# A minibinder against a Rhodoferax STAS/SEC14 protein

A methionine sits on a target helix amid a site that mixes hydrophobic and charged side chains. The target is a STAS/SEC14 domain-containing protein from an unclassified Rhodoferax, and its partner is a 63-residue helical minibinder. All structures and changes in binding here are computed, not measured.

Target sequence: MPGSHSTDDFADGRYRPHGRLEVHVEENICIYRAEGPFNLEAILALGKARRAIVEEWGDRGPASATIVQFYTSMLMSQDALDAYTMGMQMHLTKTKPNVAVAWVVAPTVEGRSIMLRHFEKIFASLNVPWKSFERLDEASAWVQSKVDAALRP

Starting binder: MLSEELKKMMKIADENWDAFSDFILENRKLFSKVAKASKKDPEEFYKALEKFLKAFFEYLENQ

Modelled complex:
């Protein structure tokens, strides 16, 4: 699919990412498919993929949003979690905040409860409008409502 | 202030993410200090992060 990126595309062979993330853009919504668990290498590769998306698509306007669909596991090692948090802070110095960030995590995803508690705090501290859902259709509806609200004159 | 200078350093690392990623992976023990500092308190975290970013800037100058 045109406009799709994977963390596999940014692995250098010396350092093996554990887990995989794929990302593509549909209009103003950036959609990730994320299959953990994730080590530091995977999170650093995600940073490369995100920057490639920004370079390719640029500013998606005032109503950009993100959906992340987690599969299998969402566990991160502590260094991966720290790198993710630091990477988000760095990325936000250059891009407009999303109007909505939705995480889709089915109850069967490993590490769900502990990681959602961690990320709730992280996204709150960064003033990122974040919410988790069990189902994609719930997340999509919520994201669309935020996008529609941001586009109202 | 120290937070404004740290913000500037973080922006430069973001602009050089590929090199920063390589630096982190080649210096895992040093990066681990940043991670450990985050468990103590915010001031220790910022001090550790600043030292790490200064080391990264030296790495960039020597490429």
């Amino acid at each position: 699919m045109p406009g799709s990126h994977s963390t596999d595309d940014f692995a250098d062979g010396r350092y093996r990412p554990h887990g995989r993330l794929e990302v593509h853009v549909e209009e103003n919504i950036c959609i990730y498919r994320a299959e953990g668990p994730f080590n530091l290498e995977a999170i650093l590769a995600l940073g490369k993929a995100r920057r490639a998306i920004v370079e390719e698509w640029g500013d998606r306007g005032p109503a950009s949003a993100t959906i992340v669909q987690f599969y299998t596991s969402m566990l991160m090692s502590q260094d991966a979690l720290d790198a993710y948090t630091m990477g988000m802070q760095m990325h936000l110095t250059k891009t407009k905040p999303n109007v909505a960030v939705a995480w889709v995590v089915a109850p069967t995803v490993e590490g769900r409860s502990i990681m959602l508690r961690h990320f709730e705090k992280i996204f709150a501290s960064l003033n990122v409008p974040w919410k988790s859902f069990e189902r994609l259709d719930e997340a999509s509806a919520w994201v669309q409502s935020k996008v529609d609200a941001a586009l109202r004159p | 202030m120290l937070s404004e200078e740290l913000k500037k350093m973080m922006k430069i690392a973001d602009e050089n993410w590929d090199a920063f990623s390589d630096f982190i992976l080649e210096n895992r023990k040093l990066f681990s200090k940043v991670a450990k500092a985050s468990k103590k308190d915010p001031e220790e975290f910022y001090k550790a992060l600043e030292k790490f970013l200064k080391a990264f800037f030296e790495y960039l100058e020597n490429q």

That methionine is target Met90. Each round alters the baseline, the best binder so far.

## Helix 1 and the charged rim

Does Lys11Gln/Asp14Glu damage the interface? No, it likely benefits predicted binding, and the pair enters the baseline. On binder helix 1, Lys11 only grazes target Thr93, whereas Gln11 hydrogen-bonds to its backbone and rests against Lys94. Glu14 keeps a salt bridge to target Arg51 and adds hydrogen bonds to His91. Either substitution could be responsible.

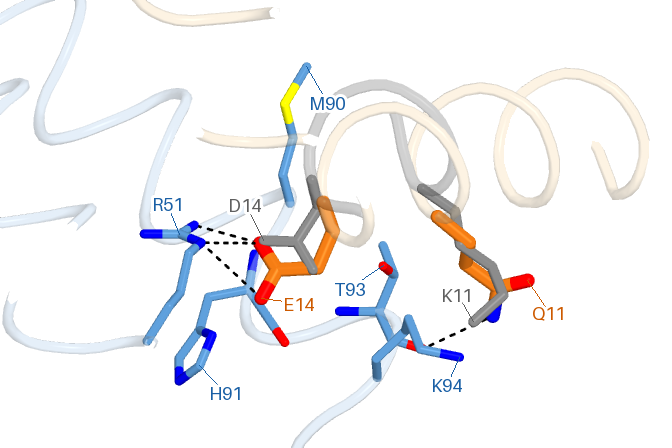
Lys11Gln/Asp14Glu, with old side chains gray, new ones orange, and target residues including Arg51, His91 and Thr93 blue. Here and below, any dashes link polar atoms that lie close in one sampled model; the text follows the consensus of the predictions, so the two can differ.

Does Arg28Glu impair binding? Yes, modelled binding weakens. Arg28, on helix 3, forms salt bridges with target Glu41 and Asp79. Glutamate loses both and is probably repelled by those acids.

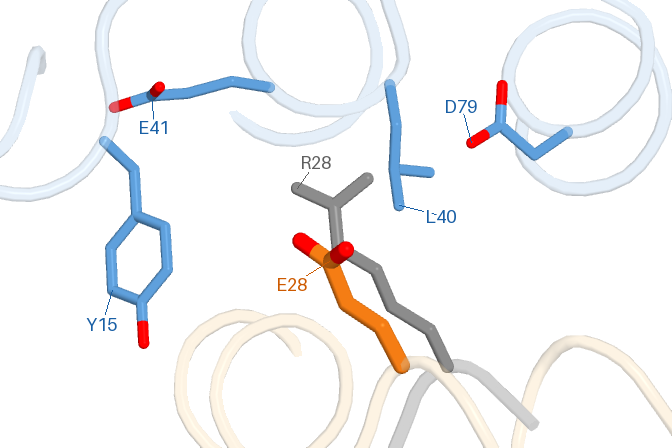
Arg28Glu beside target Leu40, Glu41 and Asp79.

How does predicted affinity respond to Glu15Lys/Trp17Tyr? It falls sharply. Binder position 15 loses its salt bridge to target Lys94. On helix 2, tyrosine preserves tryptophan's hydrogen bond to the target's Leu44 backbone, but trades packing against Leu44 and Gly87 for Met90. Charge reversal and the smaller ring are both plausible causes.

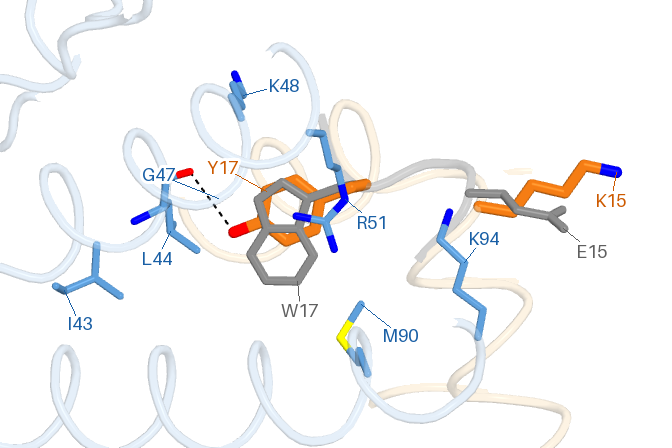
Glu15Lys/Trp17Tyr with target Leu44, Arg51, Met90 and Lys94.

Would the reversal Glu14Asp harm the interface? Yes, predicted binding likely suffers. Asp14 forms salt bridges with target Arg51 and Lys94 but loses the hydrogen bonds to His91. With binder Gln11 still present, this isolates a benefit of glutamate, probably its longer reach.

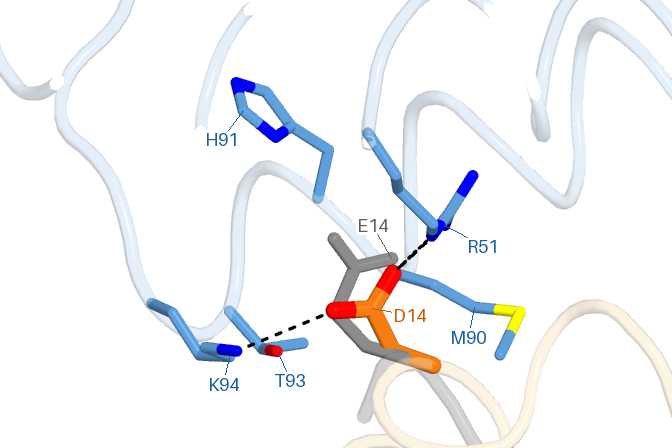
Glu14Asp among target Arg51, His91 and Lys94.

## The packing faces of helices 1 and 2

Is binding impaired by Ser21Gly? No, it is predicted to improve, and Gly21 joins the baseline. Ser21, on helix 2, lies against target Leu44, which glycine hardly reaches. The contacts do not explain the gain.

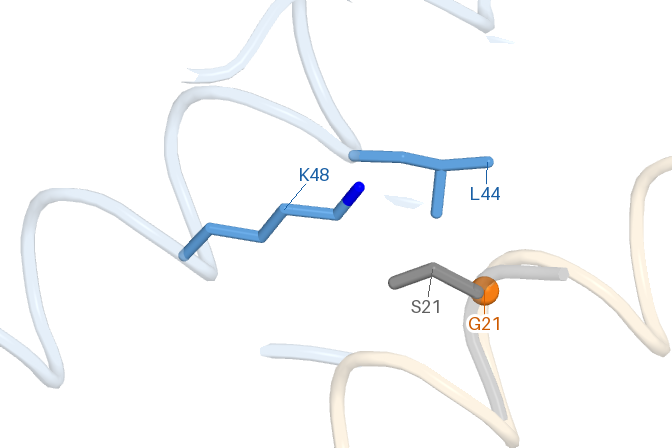
Ser21Gly near target Leu44 and Lys48.

What does Met10Trp do to predicted affinity? It drops steeply. Met10, on helix 1, fits against target Gln89, Met90 and Thr93, while tryptophan meets Met86 and Met90. Binder Gln11 also loses its hold on target Thr93 and Lys94, suggesting that the bulky ring displaces this stretch of helix.

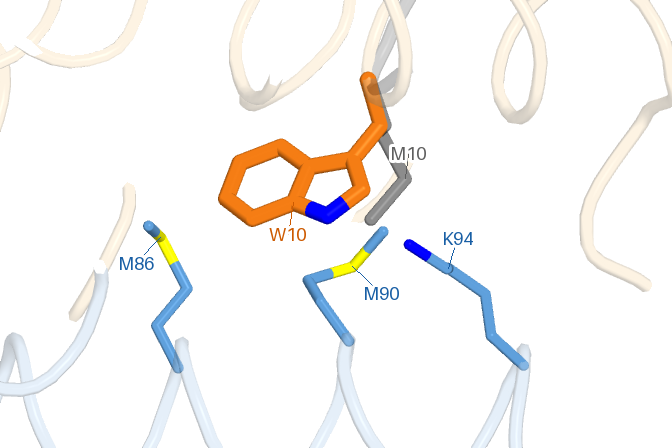
Met10Trp with target Met86, Met90 and Lys94, the old binder laid onto the new pose.

Can you tell whether Gln11Asn damages the interface? Yes, predicted binding likely suffers greatly. Asn11 still hydrogen-bonds to target Thr93, but no longer to its backbone, and binder Ala13 and Glu14 lose contact with target Met90. The shorter amide may require a shift that costs neighbouring packing.

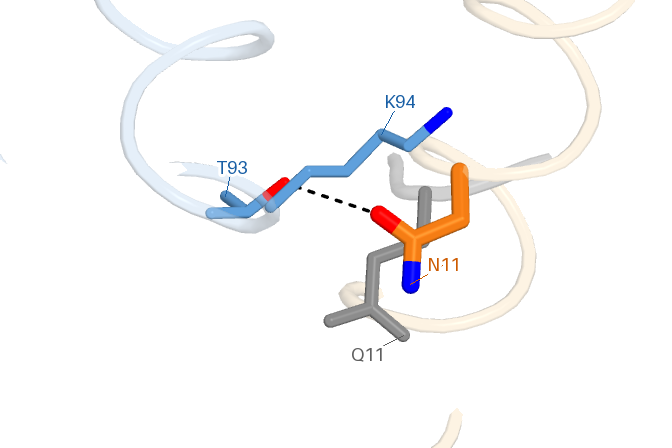
Gln11Asn beside target Thr93 and Lys94.

Does Leu25Gly weaken binding? Yes, modelled binding is severely impaired. Leu25, on helix 2, nestles among target Tyr15, Leu40, Glu41 and Leu44. Glycine leaves that largely hydrophobic patch uncovered and may loosen the helix. Binder Trp17 also stops packing against target Leu44.

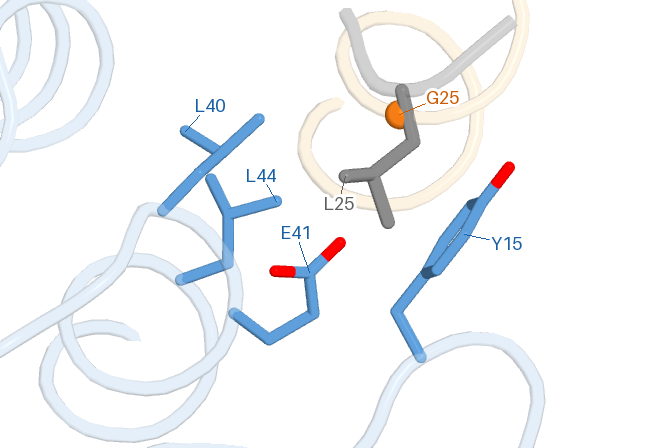
Leu25Gly with target Tyr15, Leu40, Glu41 and Leu44.

## Helices 3 and 4

Which way does Val34Ile move predicted affinity? It falls. Both side chains touch target Met86 from helix 3, but binder Lys39 loses its salt bridge to target Asp82. The added carbon may nudge the helix out of position.

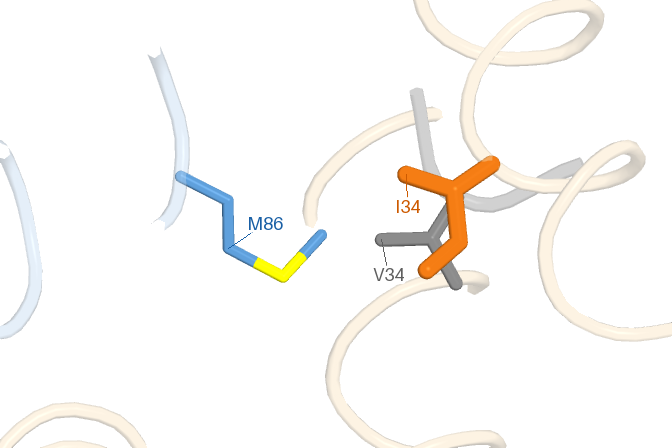
Val34Ile next to target Met86.

Would Ser38Arg damage the interface? No, predicted binding likely benefits, and Arg38 enters the baseline. Serine makes no lasting target contact, whereas arginine extends from helix 3 to lie against target Thr85 and hydrogen-bond to Gln89. Its reach probably explains the gain, although packing at target Met86 also changes, with binder Phe45 arriving as Phe20 and Val34 withdraw.

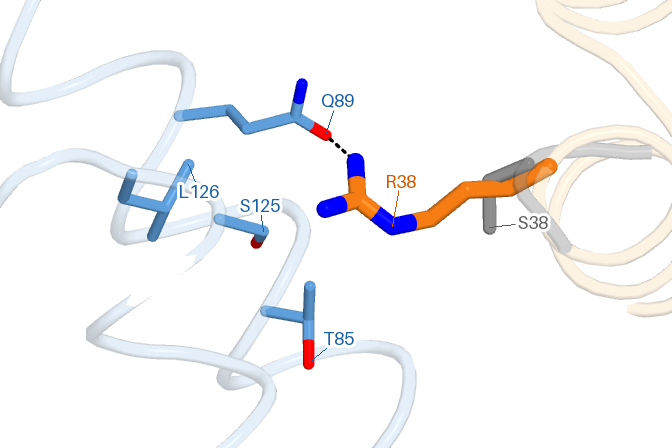
Ser38Arg with target Thr85, Gln89, Ser125 and Leu126.

Does Tyr59Phe impair binding? No, predicted binding stays about the same, and the baseline keeps tyrosine. Neither ring on helix 4 steadily touches the target, so the hydroxyl appears dispensable. The salt bridge between binder Glu26 and target Arg14 disappears at no evident cost.

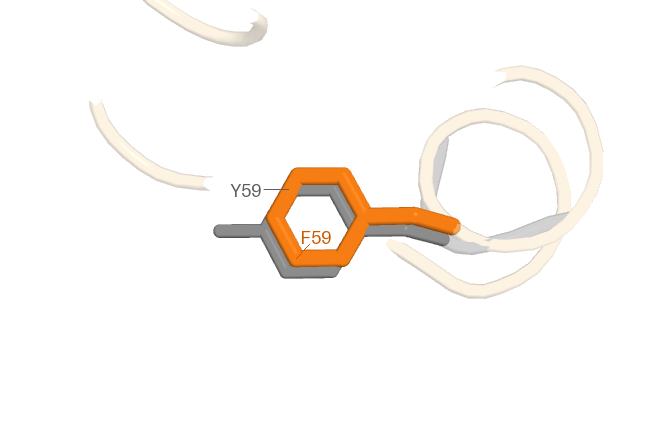
Tyr59Phe, with no target residue close enough to be drawn.

What happens to predicted affinity with Ala35Ser? It declines. Ala35, on helix 3, sits against target Asp82, and serine adds a hydrogen bond there. However, binder Arg38 exchanges its hydrogen bond to target Gln89 for a salt bridge with Asp82. The new polar contacts may not repay that loss and the cost of shedding water.

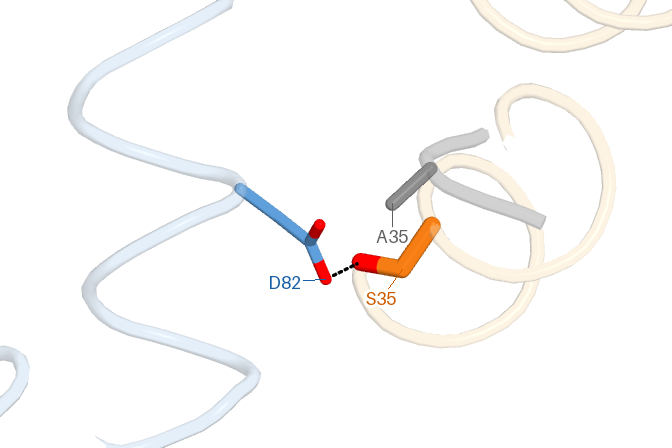
Ala35Ser beside target Asp82.

Is Ala35Pro harmful to the interface? Yes, binding is expected to suffer. Proline still touches target Asp82, but binder Arg38 leaves target Thr85, and binder Phe45 leaves target Met86 and Gln89. Both serine and proline favor helices less than alanine does, which could contribute to both results.

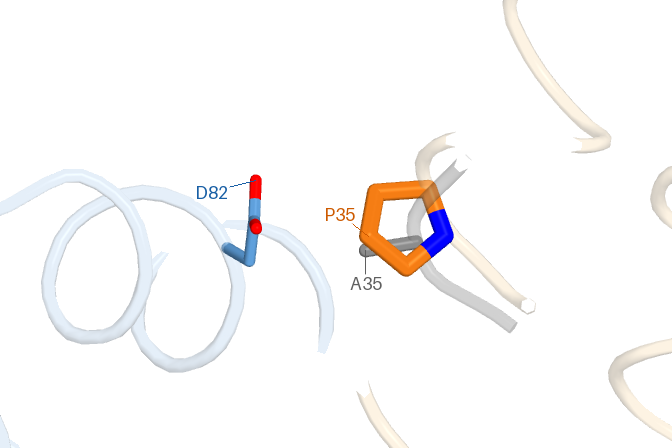
Ala35Pro beside target Asp82.

Does Phe31Glu impair binding? Yes, the predicted loss is large. Phe31, on helix 3, covers target Asp82, Ala83 and Met86. Glutamate replaces that packing with a hydrogen bond to the Ala83 backbone and brings negative charge near the target's Asp79 and Asp82, probably a poor exchange.

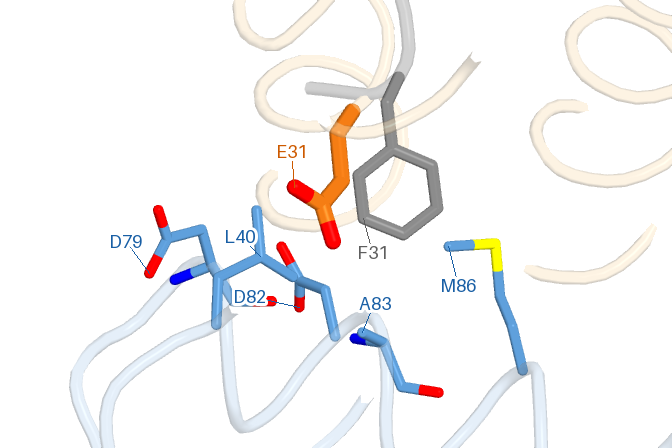
Phe31Glu among target Asp79, Asp82, Ala83 and Met86.

How does predicted affinity change with the uncharged substitution Phe31Asn? It again falls sharply. Asn31 merely brushes target Asp79, Asp82 and Met86. Charge alone therefore cannot explain both rounds, and the missing ring is the likelier common cause. Both variants also lose the hydrogen bond between binder Glu14 and target His91.

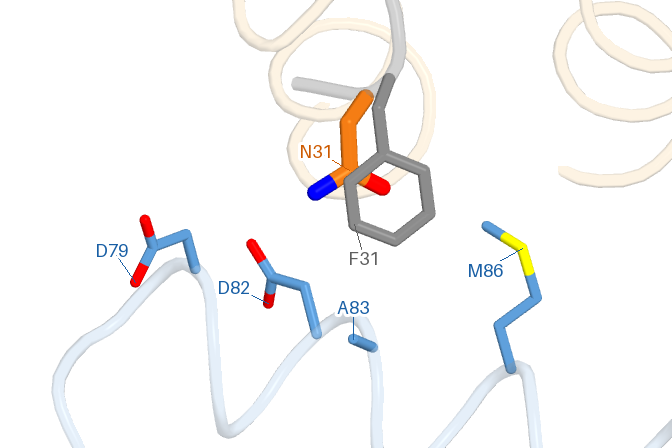
Phe31Asn among target Asp79, Asp82, Ala83 and Met86.

## Around target His91

Does Glu14Gln damage the interface? Yes, predicted binding likely suffers badly. In this baseline, binder Glu14 hydrogen-bonds to target His91 and lies against Met90 and Lys94. Glutamine, though similar in length, makes only glancing contacts. Taken with the aspartate result, this suggests that the position needs both reach and negative charge.

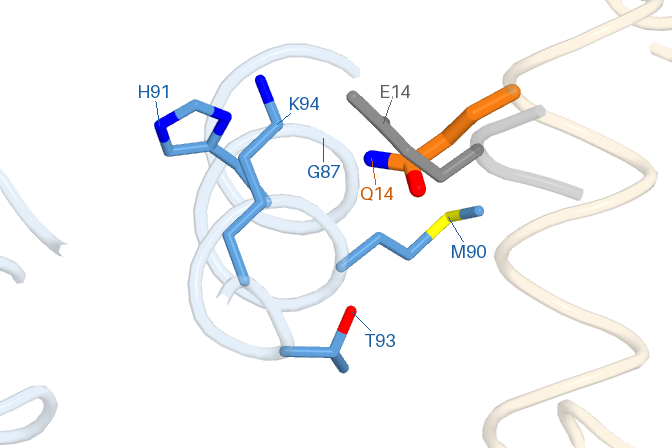
Glu14Gln with target Met90, His91, Thr93 and Lys94.

## The whole interface

The best design carries Lys11Gln/Asp14Glu/Ser21Gly/Ser38Arg. It is predicted to bind far better than the starting binder, and its interface is modelled with confidence.

Final binder: MLSEELKKMMQIAEENWDAFGDFILENRKLFSKVAKARKKDPEEFYKALEKFLKAFFEYLENQ

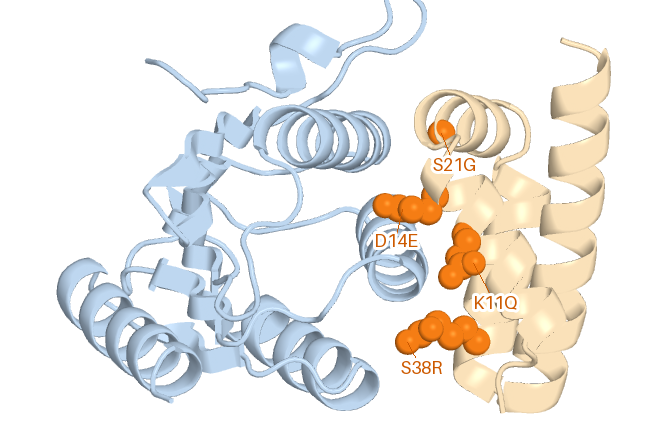
The final complex, with the target pale blue, the binder pale orange, and side chains that differ from the start as orange spheres.

What does this target want from a binder? The predictions favor hydrophobic packing from a flexible methionine at binder position 10 against target Met90, leucine at 25 against target Leu40 and Leu44, and phenylalanine at 31 against target Ala83 and Met86. Binder Trp17 and Glu15 also look worth keeping, although they are only tested together.

Around that core, the predictions favor polar side chains of suitable length and charge: glutamine at 11 for the target's Thr93 backbone, glutamate at 14 for its His91, arginine at 28 for its Glu41 and Asp79, and arginine at 38 for its Thr85 and Gln89. They prefer the binder compact at Gly21, Val34 and Ala35. They disfavor a bulky ring at 10, shorter side chains at 11 or 14, a neutral amide at 14, an acid at 28, and the loss of hydrophobic cover at 25 or 31.